Editing a nanobody against an Actinomycetota DUF222 domain-containing protein

The target is a DUF222 domain-containing protein from Actinomycetota, possibly a single domain of it: MDEHARRVCAPLLDAWDDLEQGRATLLDLSRLAEQASEALDNASAPLPQELREAAADLEYARHANEREEHLSAGRRILGPLLIQLES

The starting nanobody, numbered sequentially like the target, is: QVQLQESGGGLVQAGDSLRLSCTTSGSTISTFDMGWFRQAPGEEREFGASITSGGSTDYADSVKGRFTISRDNAKNTVYLQMNSLKAEDTAVYYCAAAKRTPGGRLVERAYWGQGTQVTVSS

Here is the predicted structure of the unmutated complex.
Amino acid sequence: MDEHARRVCAPLLDAWDDLEQGRATLLDLSRLAEQASEALDNASAPLPQELREAAADLEYARHANEREEHLSAGRRILGPLLIQLES
Amino acid sequence: QVQLQESGGGLVQAGDSLRLSCTTSGSTISTFDMGWFRQAPGEEREFGASITSGGSTDYADSVKGRFTISRDNAKNTVYLQMNSLKAEDTAVYYCAAAKRTPGGRLVERAYWGQGTQVTVSS
């Protein structure tokens, strides 16, 4: 586990919990994923690129899916990445 | 897997038109939803236009009426016709391809191209 990466991604992890409870949106998560990607350096590779791609995927899903499907889309896009961070 | 390559970007003047192309390899696009997204310097990547595998289109309000997305499944290519370009359209334009889950409710994770620069001078 990369402690620096976990610290940088903490806002994203918090927003992930908020998404589960209806207090955050896919747009919120996309913005936080992009911000985390920008804050990480190459020593965290490939995480910065994975976060950039997740942010783009979340934005795609936000427009392509109905509102009631956004939680499921967020889980498919971010779940694997966040599991890696918590391991 | 699916590989995407954008082309057609360049430097143009406000009011000009430009046509972007995105060619796929590794799979046919007939079952994919396709989209164009853009990212201006210092900004997050934002939705521009999408077209479903069935041909239904959607557009961001900022480009509606000026941009047209289309697909040619036989050529594995999706296009973005950009008319009446403005300085705020300056961005790197990315092509995306995604499948929906069975039943059509959720878009699966997307494949992305590397992007093509569009610069609109005023």

All structures and outcomes here are computed rather than measured, so real binding may differ.

Trial 1 makes the edit Arg105→Ile, and the binder is expected to bind about as tightly as before. In CDR3, the binder's Arg105 only grazes target Asn65 and Glu69, while isoleucine rests against Glu69. Nearby, binder Leu106 takes over from Val107 in touching target Tyr60 and Ala64 and making a backbone hydrogen bond to Asn65. The contacts mostly change hands, which may explain the tie. The starting design remains the incumbent, meaning the best so far.

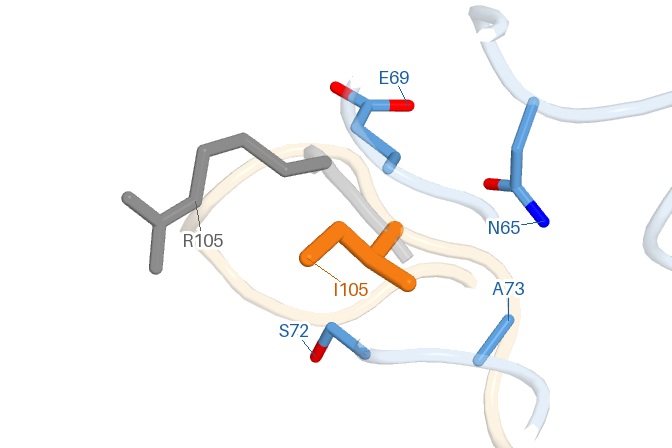
Arg105→Ile near target Asn65 and Glu69, with the old side chain in gray, the new one in orange and target residues in blue. The close-ups each come from a single predicted structure, whose polar contacts are dashed; the text counts only contacts that most of the models share.

Trial 2 tries Arg109→Leu, and next to the incumbent this variant is predicted to bind worse. The binder's Arg109, also in CDR3, forms a salt bridge with Asp57 on a target helix. Leucine has no charge to offer that carboxylate, and the variant has no reliable placement on the target. The edit is dropped.

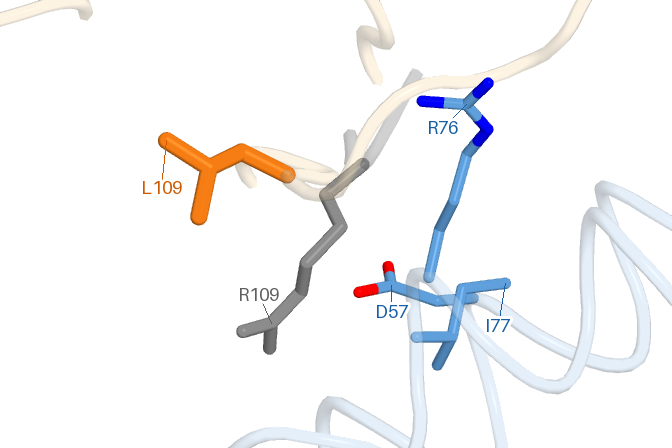
Arg109→Leu with target Asp57, Arg76 and Ile77.

Trial 3 pairs Leu106→Met with Arg109→Ser, and predicted binding worsens. Binder Leu106 lies against the small target residues Ser72 and Ala73, and methionine is a similarly greasy but more flexible replacement. Serine cannot keep the salt bridge to Asp57. The complex is too uncertain to show new contacts, and losing the arginine could suffice to explain the result. Neither edit stays.

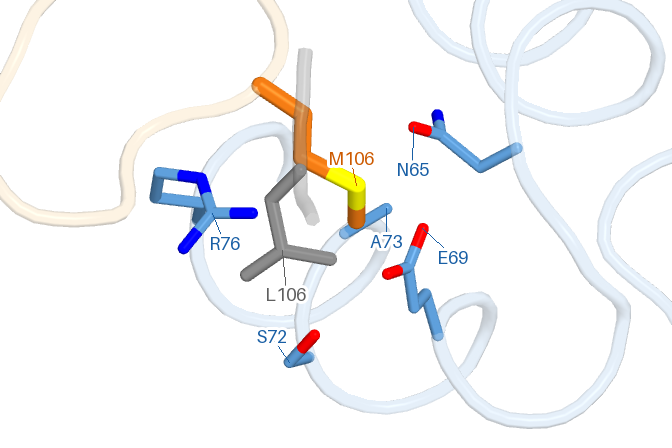
Leu106→Met near target Glu69, Ser72 and Ala73.

Under the edits of trial 4, Arg105→Ser and Arg109→Thr, interaction with the target is expected to be less favoured. Binder position 105 has little contact to lose, whereas a short, neutral threonine at 109 gives up the charge pairing with target Asp57. That makes threonine the likelier cause, though there is no dependable structure to check. Both are discarded.

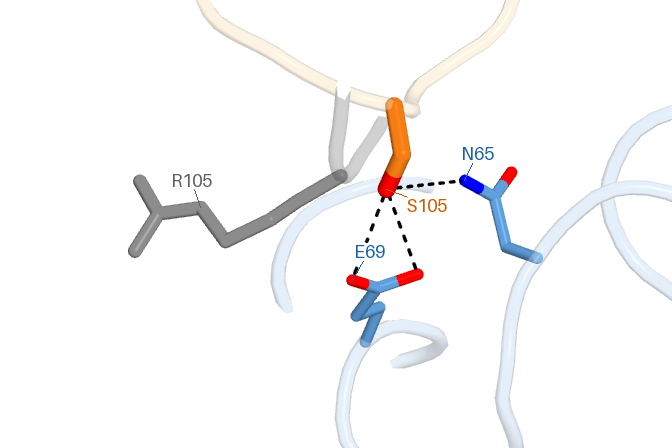
Arg105→Ser beside target Asn65 and Glu69.

In trial 5 the binder carries Ala98→Thr and Arg109→Leu, and it underperforms the incumbent in modelled binding. The methyl group of Ala98, in the binder's CDR3, sits against target Tyr60, and threonine adds branching and a hydroxyl there. The binding mode becomes uncertain, but since Arg109→Leu does that alone, we learn little about threonine. The incumbent stands.

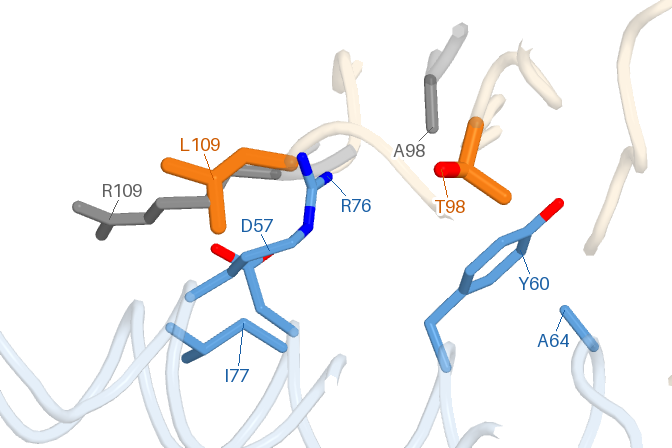
Arg109→Leu and Ala98→Thr with target Asp57, Tyr60 and Ala64.

With Arg109→Tyr in trial 6, the binder is expected to bind less tightly. Tyrosine is long and can donate a hydrogen bond, yet no convincing complex emerges. Reach and polarity apparently do not replace a positive charge opposite target Asp57, so the arginine stays.

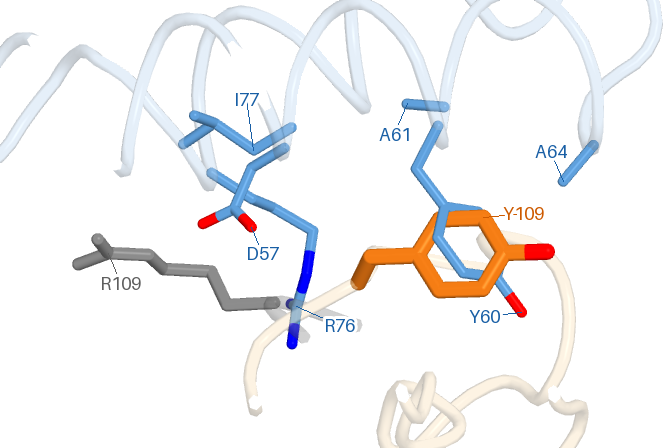
Arg109→Tyr laid onto the earlier design's pose, with target Asp57, Tyr60 and Arg76.

Trial 7 combines Asp33→Ser and Ala98→Gly, and compared with the incumbent the variant is predicted to bind worse. Both binder residues meet target Tyr60, Asp33 in CDR1 through a backbone hydrogen bond and Ala98 through packing. Serine could in principle keep a backbone bond, but glycine removes the methyl group and loosens the chain. Either edit might account for the poorly defined complex, and neither is kept.

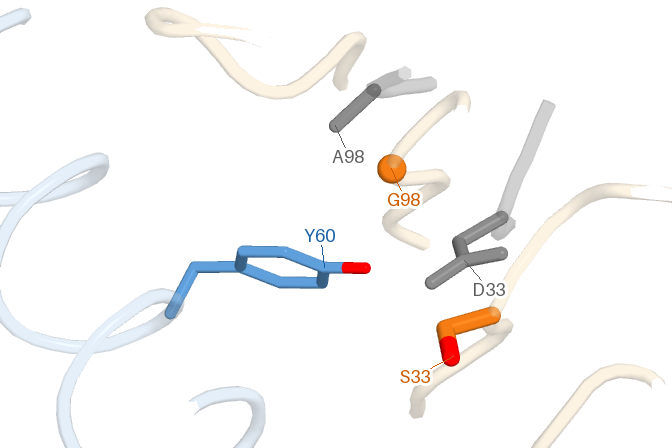
Asp33→Ser and Ala98→Gly around target Tyr60.

Trial 8 brings Met34→Gly and Arg100→Leu, and predicted binding improves greatly. Beforehand, the binder's Met34 in CDR1 only brushes target Tyr60, and its Arg100 in CDR3 hydrogen bonds to the backbone of target Ala64. Neither replacement keeps a steady contact. Instead, the nanobody shifts on the target. Its framework Phe37 moves from target Glu59 to His63, its Val107 meets Asp57, and its Arg105 gains a backbone hydrogen bond to Asn65. The bonds from binder Asp33 to Tyr60 and from binder Gln39 to Glu34 disappear.

The edits may let the loops settle into a better overall fit, though neither can be credited alone. Both are carried forward in the new incumbent, where binder Arg109 pairs with target Glu53 as well as Asp57.

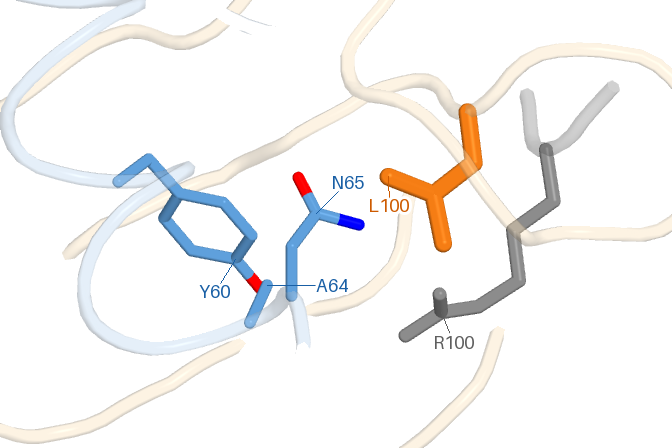
Arg100→Leu near target Tyr60, Ala64 and Asn65.

With Val107→Phe and Ala110→Gln in trial 9, interaction with the target is expected to be strongly disfavoured. The binder's Val107 fits against target Asp57, Tyr60 and Ala61, while its Ala110 touches Tyr60 and makes a backbone hydrogen bond to Asp57. Both replacements are bulkier and could hold CDR3 away from this helix. No trustworthy arrangement is found, and the pair is dropped.

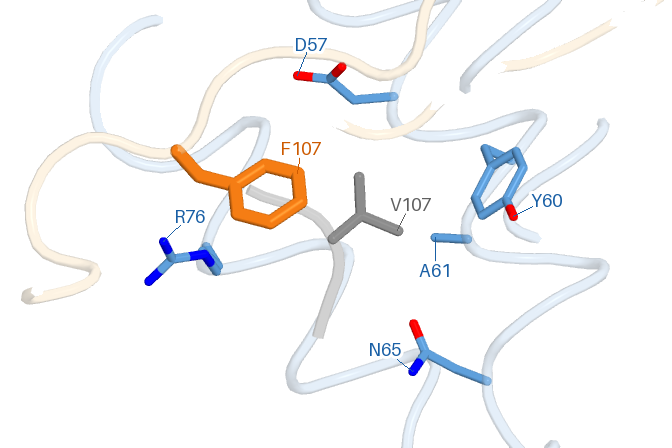
Val107→Phe laid onto the earlier design's pose, with target Asp57, Tyr60 and Ala61.

The binder of trial 10 carries Phe32→Tyr and falls far below the incumbent in modelled binding. Phe32, in CDR1, has no lasting contact with the target, and the edit adds only a hydroxyl, yet the complex loses definition. The contacts do not explain this. Phenylalanine is retained.

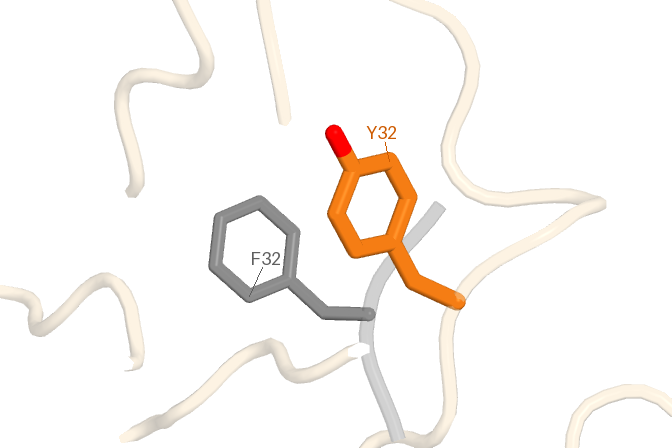
Phe32→Tyr, with no target residue close enough to draw.

With Thr52→Ser in trial 11, the binder is expected to bind much less tightly. Thr52, in CDR2, also makes no steady target contact, so the interface offers no reason why losing a methyl group leaves the placement uncertain. An effect on the nanobody's own loop shape is only a guess. The edit is dropped.

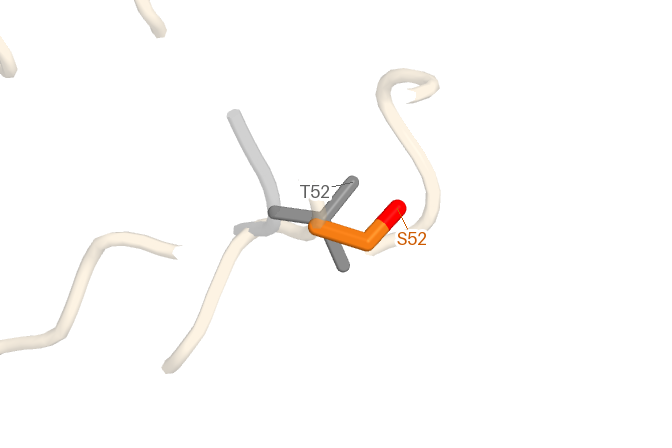
Thr52→Ser, with no target residue near enough to be shown.

Trial 12 makes Ala96→Phe and Ala98→Val, and against the incumbent this variant is predicted to bind far worse. Both CDR3 alanines lie against target Tyr60. Larger hydrophobic groups might bury more surface, but here they probably take up the room that the ring needs. No credible complex remains to tell their effects apart, and both alanines stay.

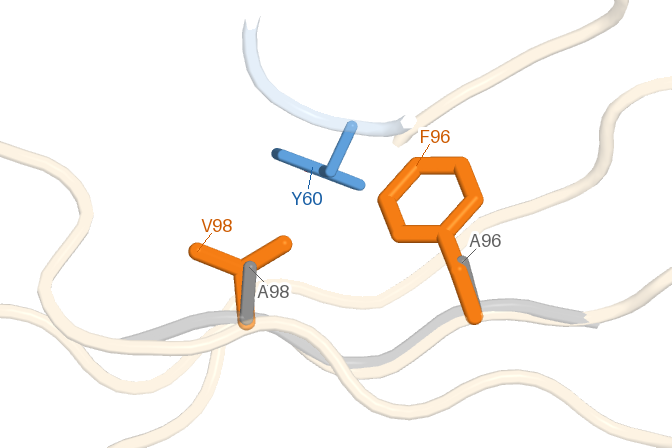
Ala96→Phe and Ala98→Val laid onto the earlier design's pose, beside target Tyr60.

For Arg105→Gly with Arg109→Ser in trial 13, predicted binding worsens sharply. Binder Gly105 keeps the backbone hydrogen bond to target Asn65, which needs no side chain. Ser109, however, only skims target Asp57, whereas the arginine lies along Glu53 and forms salt bridges with both acids. This points to position 109, although glycine's flexibility may contribute. The incumbent is unchanged.

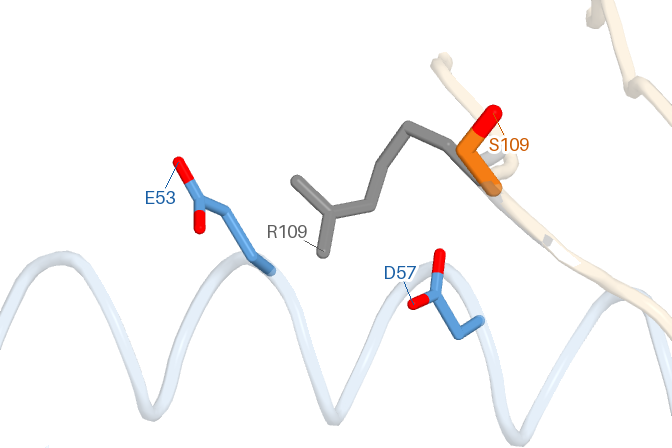
Arg109→Ser opposite target Glu53 and Asp57.

Under Arg109→Leu and Ala110→Glu in trial 14, the interaction is expected to be heavily disfavoured. The binder loses the positive charge facing target Glu53 and Asp57, and gains a negative one where its Ala110 sits close to Asp57 and Tyr60. Repulsion plausibly compounds the missing salt bridges, though the complex is too ill-defined to confirm it. Neither edit is kept.

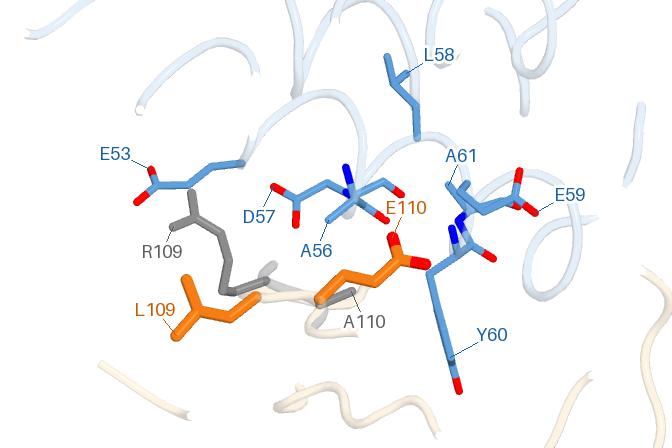
Arg109→Leu and Ala110→Glu laid onto the earlier design's pose, with target Glu53, Asp57 and Tyr60.

In trial 15 the binder carries Asp33→Phe, and it trails the incumbent by a wide margin in modelled binding. Since the shift, binder Asp33 makes only glancing contact with target Tyr60. An aromatic ring might stack on the tyrosine, but the variant finds no stable placement. So light a contact explains little, though crowding or a distorted CDR1 is possible. Aspartate stays.

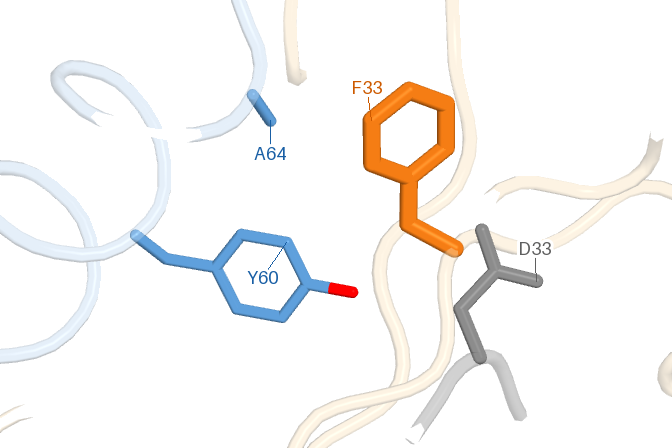
Asp33→Phe near target Tyr60 and Ala64.

With Ala98→Phe and Arg109→His in trial 16, the binder is expected to bind far less tightly. Phenylalanine puts a large ring where a methyl group meets target Tyr60. Histidine is shorter than arginine and mostly uncharged at neutral pH, making it a poor partner for target Glu53 and Asp57. Either could explain the lack of a clear binding mode, and both are discarded.

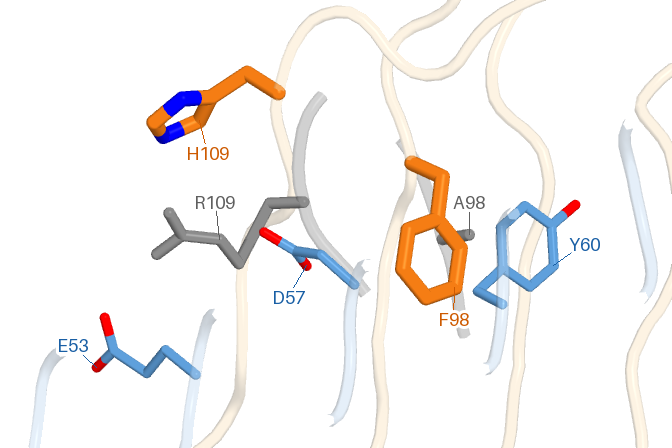
Arg109→His and Ala98→Phe with target Glu53, Asp57 and Tyr60.

Trial 17 combines Thr101→Ile and Arg105→Ser, and next to the incumbent the variant is predicted to bind better. In the binder's CDR3, Ile101 leans on target Arg76 as the threonine does, with more nonpolar surface to offer its long side chain. Ser105 keeps the backbone hydrogen bond to target Asn65 and adds a hydrogen bond to Glu69, a natural partner for a hydroxyl. Either may supply the gain, and both pass into the new incumbent. Serine's presence here also supports suspecting Arg109→Thr in trial 4, although the pose has since changed.

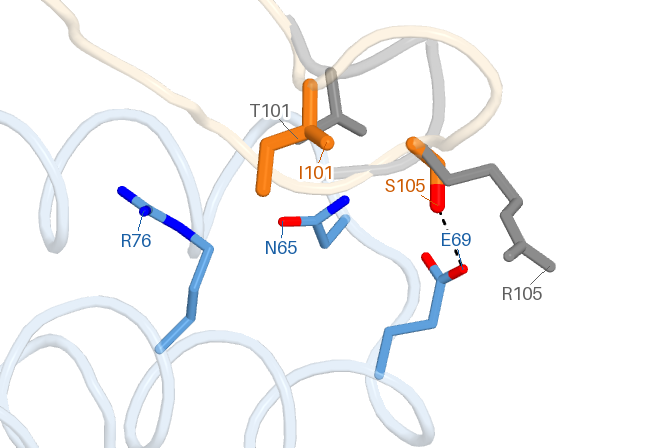
Arg105→Ser and Thr101→Ile with target Asn65, Glu69 and Arg76.

Trial 18 makes Glu108→Lys, and predicted binding improves. The binder's Glu108, in CDR3, has a backbone hydrogen bond to target Arg76, whereas lysine only brushes Asp57 and Tyr60. The loop rearranges around it. Binder Leu106 takes over the backbone bond to Asn65 from Ser105 and meets Glu69, and binder Val107 reaches Ala73. Meanwhile, binder Ile101 leaves Arg76 and binder Phe37 leaves Tyr60. Lysine forms no salt bridge, so the benefit may come from the reseated loop or from a more positive charge near an acidic helix. The edit is kept.

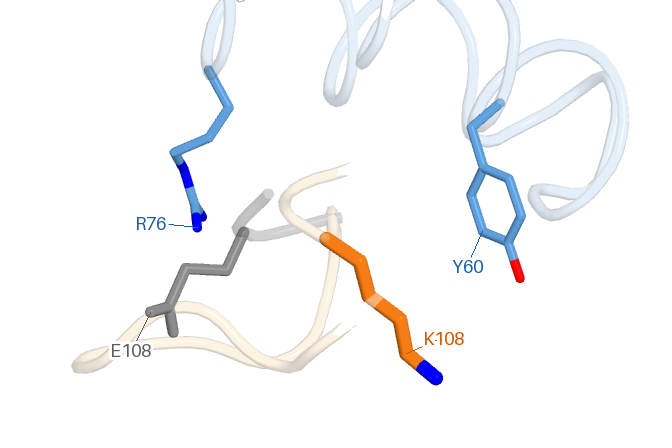
Glu108→Lys near target Tyr60 and Arg76.

That variant is the best overall, carrying Met34→Gly, Arg100→Leu, Thr101→Ile, Arg105→Ser and Glu108→Lys. It is predicted to bind far better than the start, with a confidently modelled interface, and its sequence is: QVQLQESGGGLVQAGDSLRLSCTTSGSTISTFDGGWFRQAPGEEREFGASITSGGSTDYADSVKGRFTISRDNAKNTVYLQMNSLKAEDTAVYYCAAAKLIPGGSLVKRAYWGQGTQVTVSS

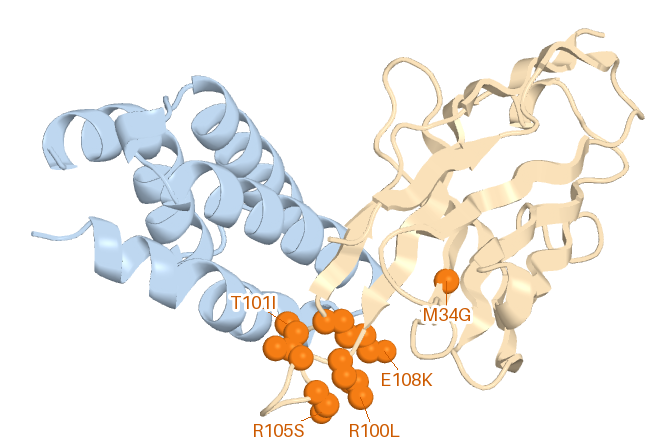
The whole final complex, with the target pale blue, the binder pale orange and side chains that differ from the start as orange spheres.

For this largely helical site, the predictions favour arginine at binder position 109, facing target Glu53 and Asp57. Around target Tyr60 they favour small side chains, with alanine at binder positions 96, 98 and 110, the last also hydrogen bonding to Asp57 through its backbone. Medium-sized hydrophobic residues cover the neighbouring helix, with binder Leu106 against Glu69, Ser72 and Ala73, and binder Val107 against Ala73, Arg76 and Ile77. A backbone hydrogen bond from this loop to target Asn65 recurs as the pose changes.

The framework contributes too, although no trial edits it. Binder Trp112 lies against target Ala56, Glu59 and Tyr60, and binder Phe37 against His63, while binder Glu44 and Arg45 form salt bridges with target Arg62 and Glu59 respectively.

The predictions also favour Gly34 with Leu100, Ile101 with Ser105, and Lys108, so residues with little direct contact are worth varying. They argue against disturbing the binder's Phe32, Asp33 or Thr52, against adding bulk around target Tyr60 and, most consistently, against giving up the arginine that faces the target's acidic patch.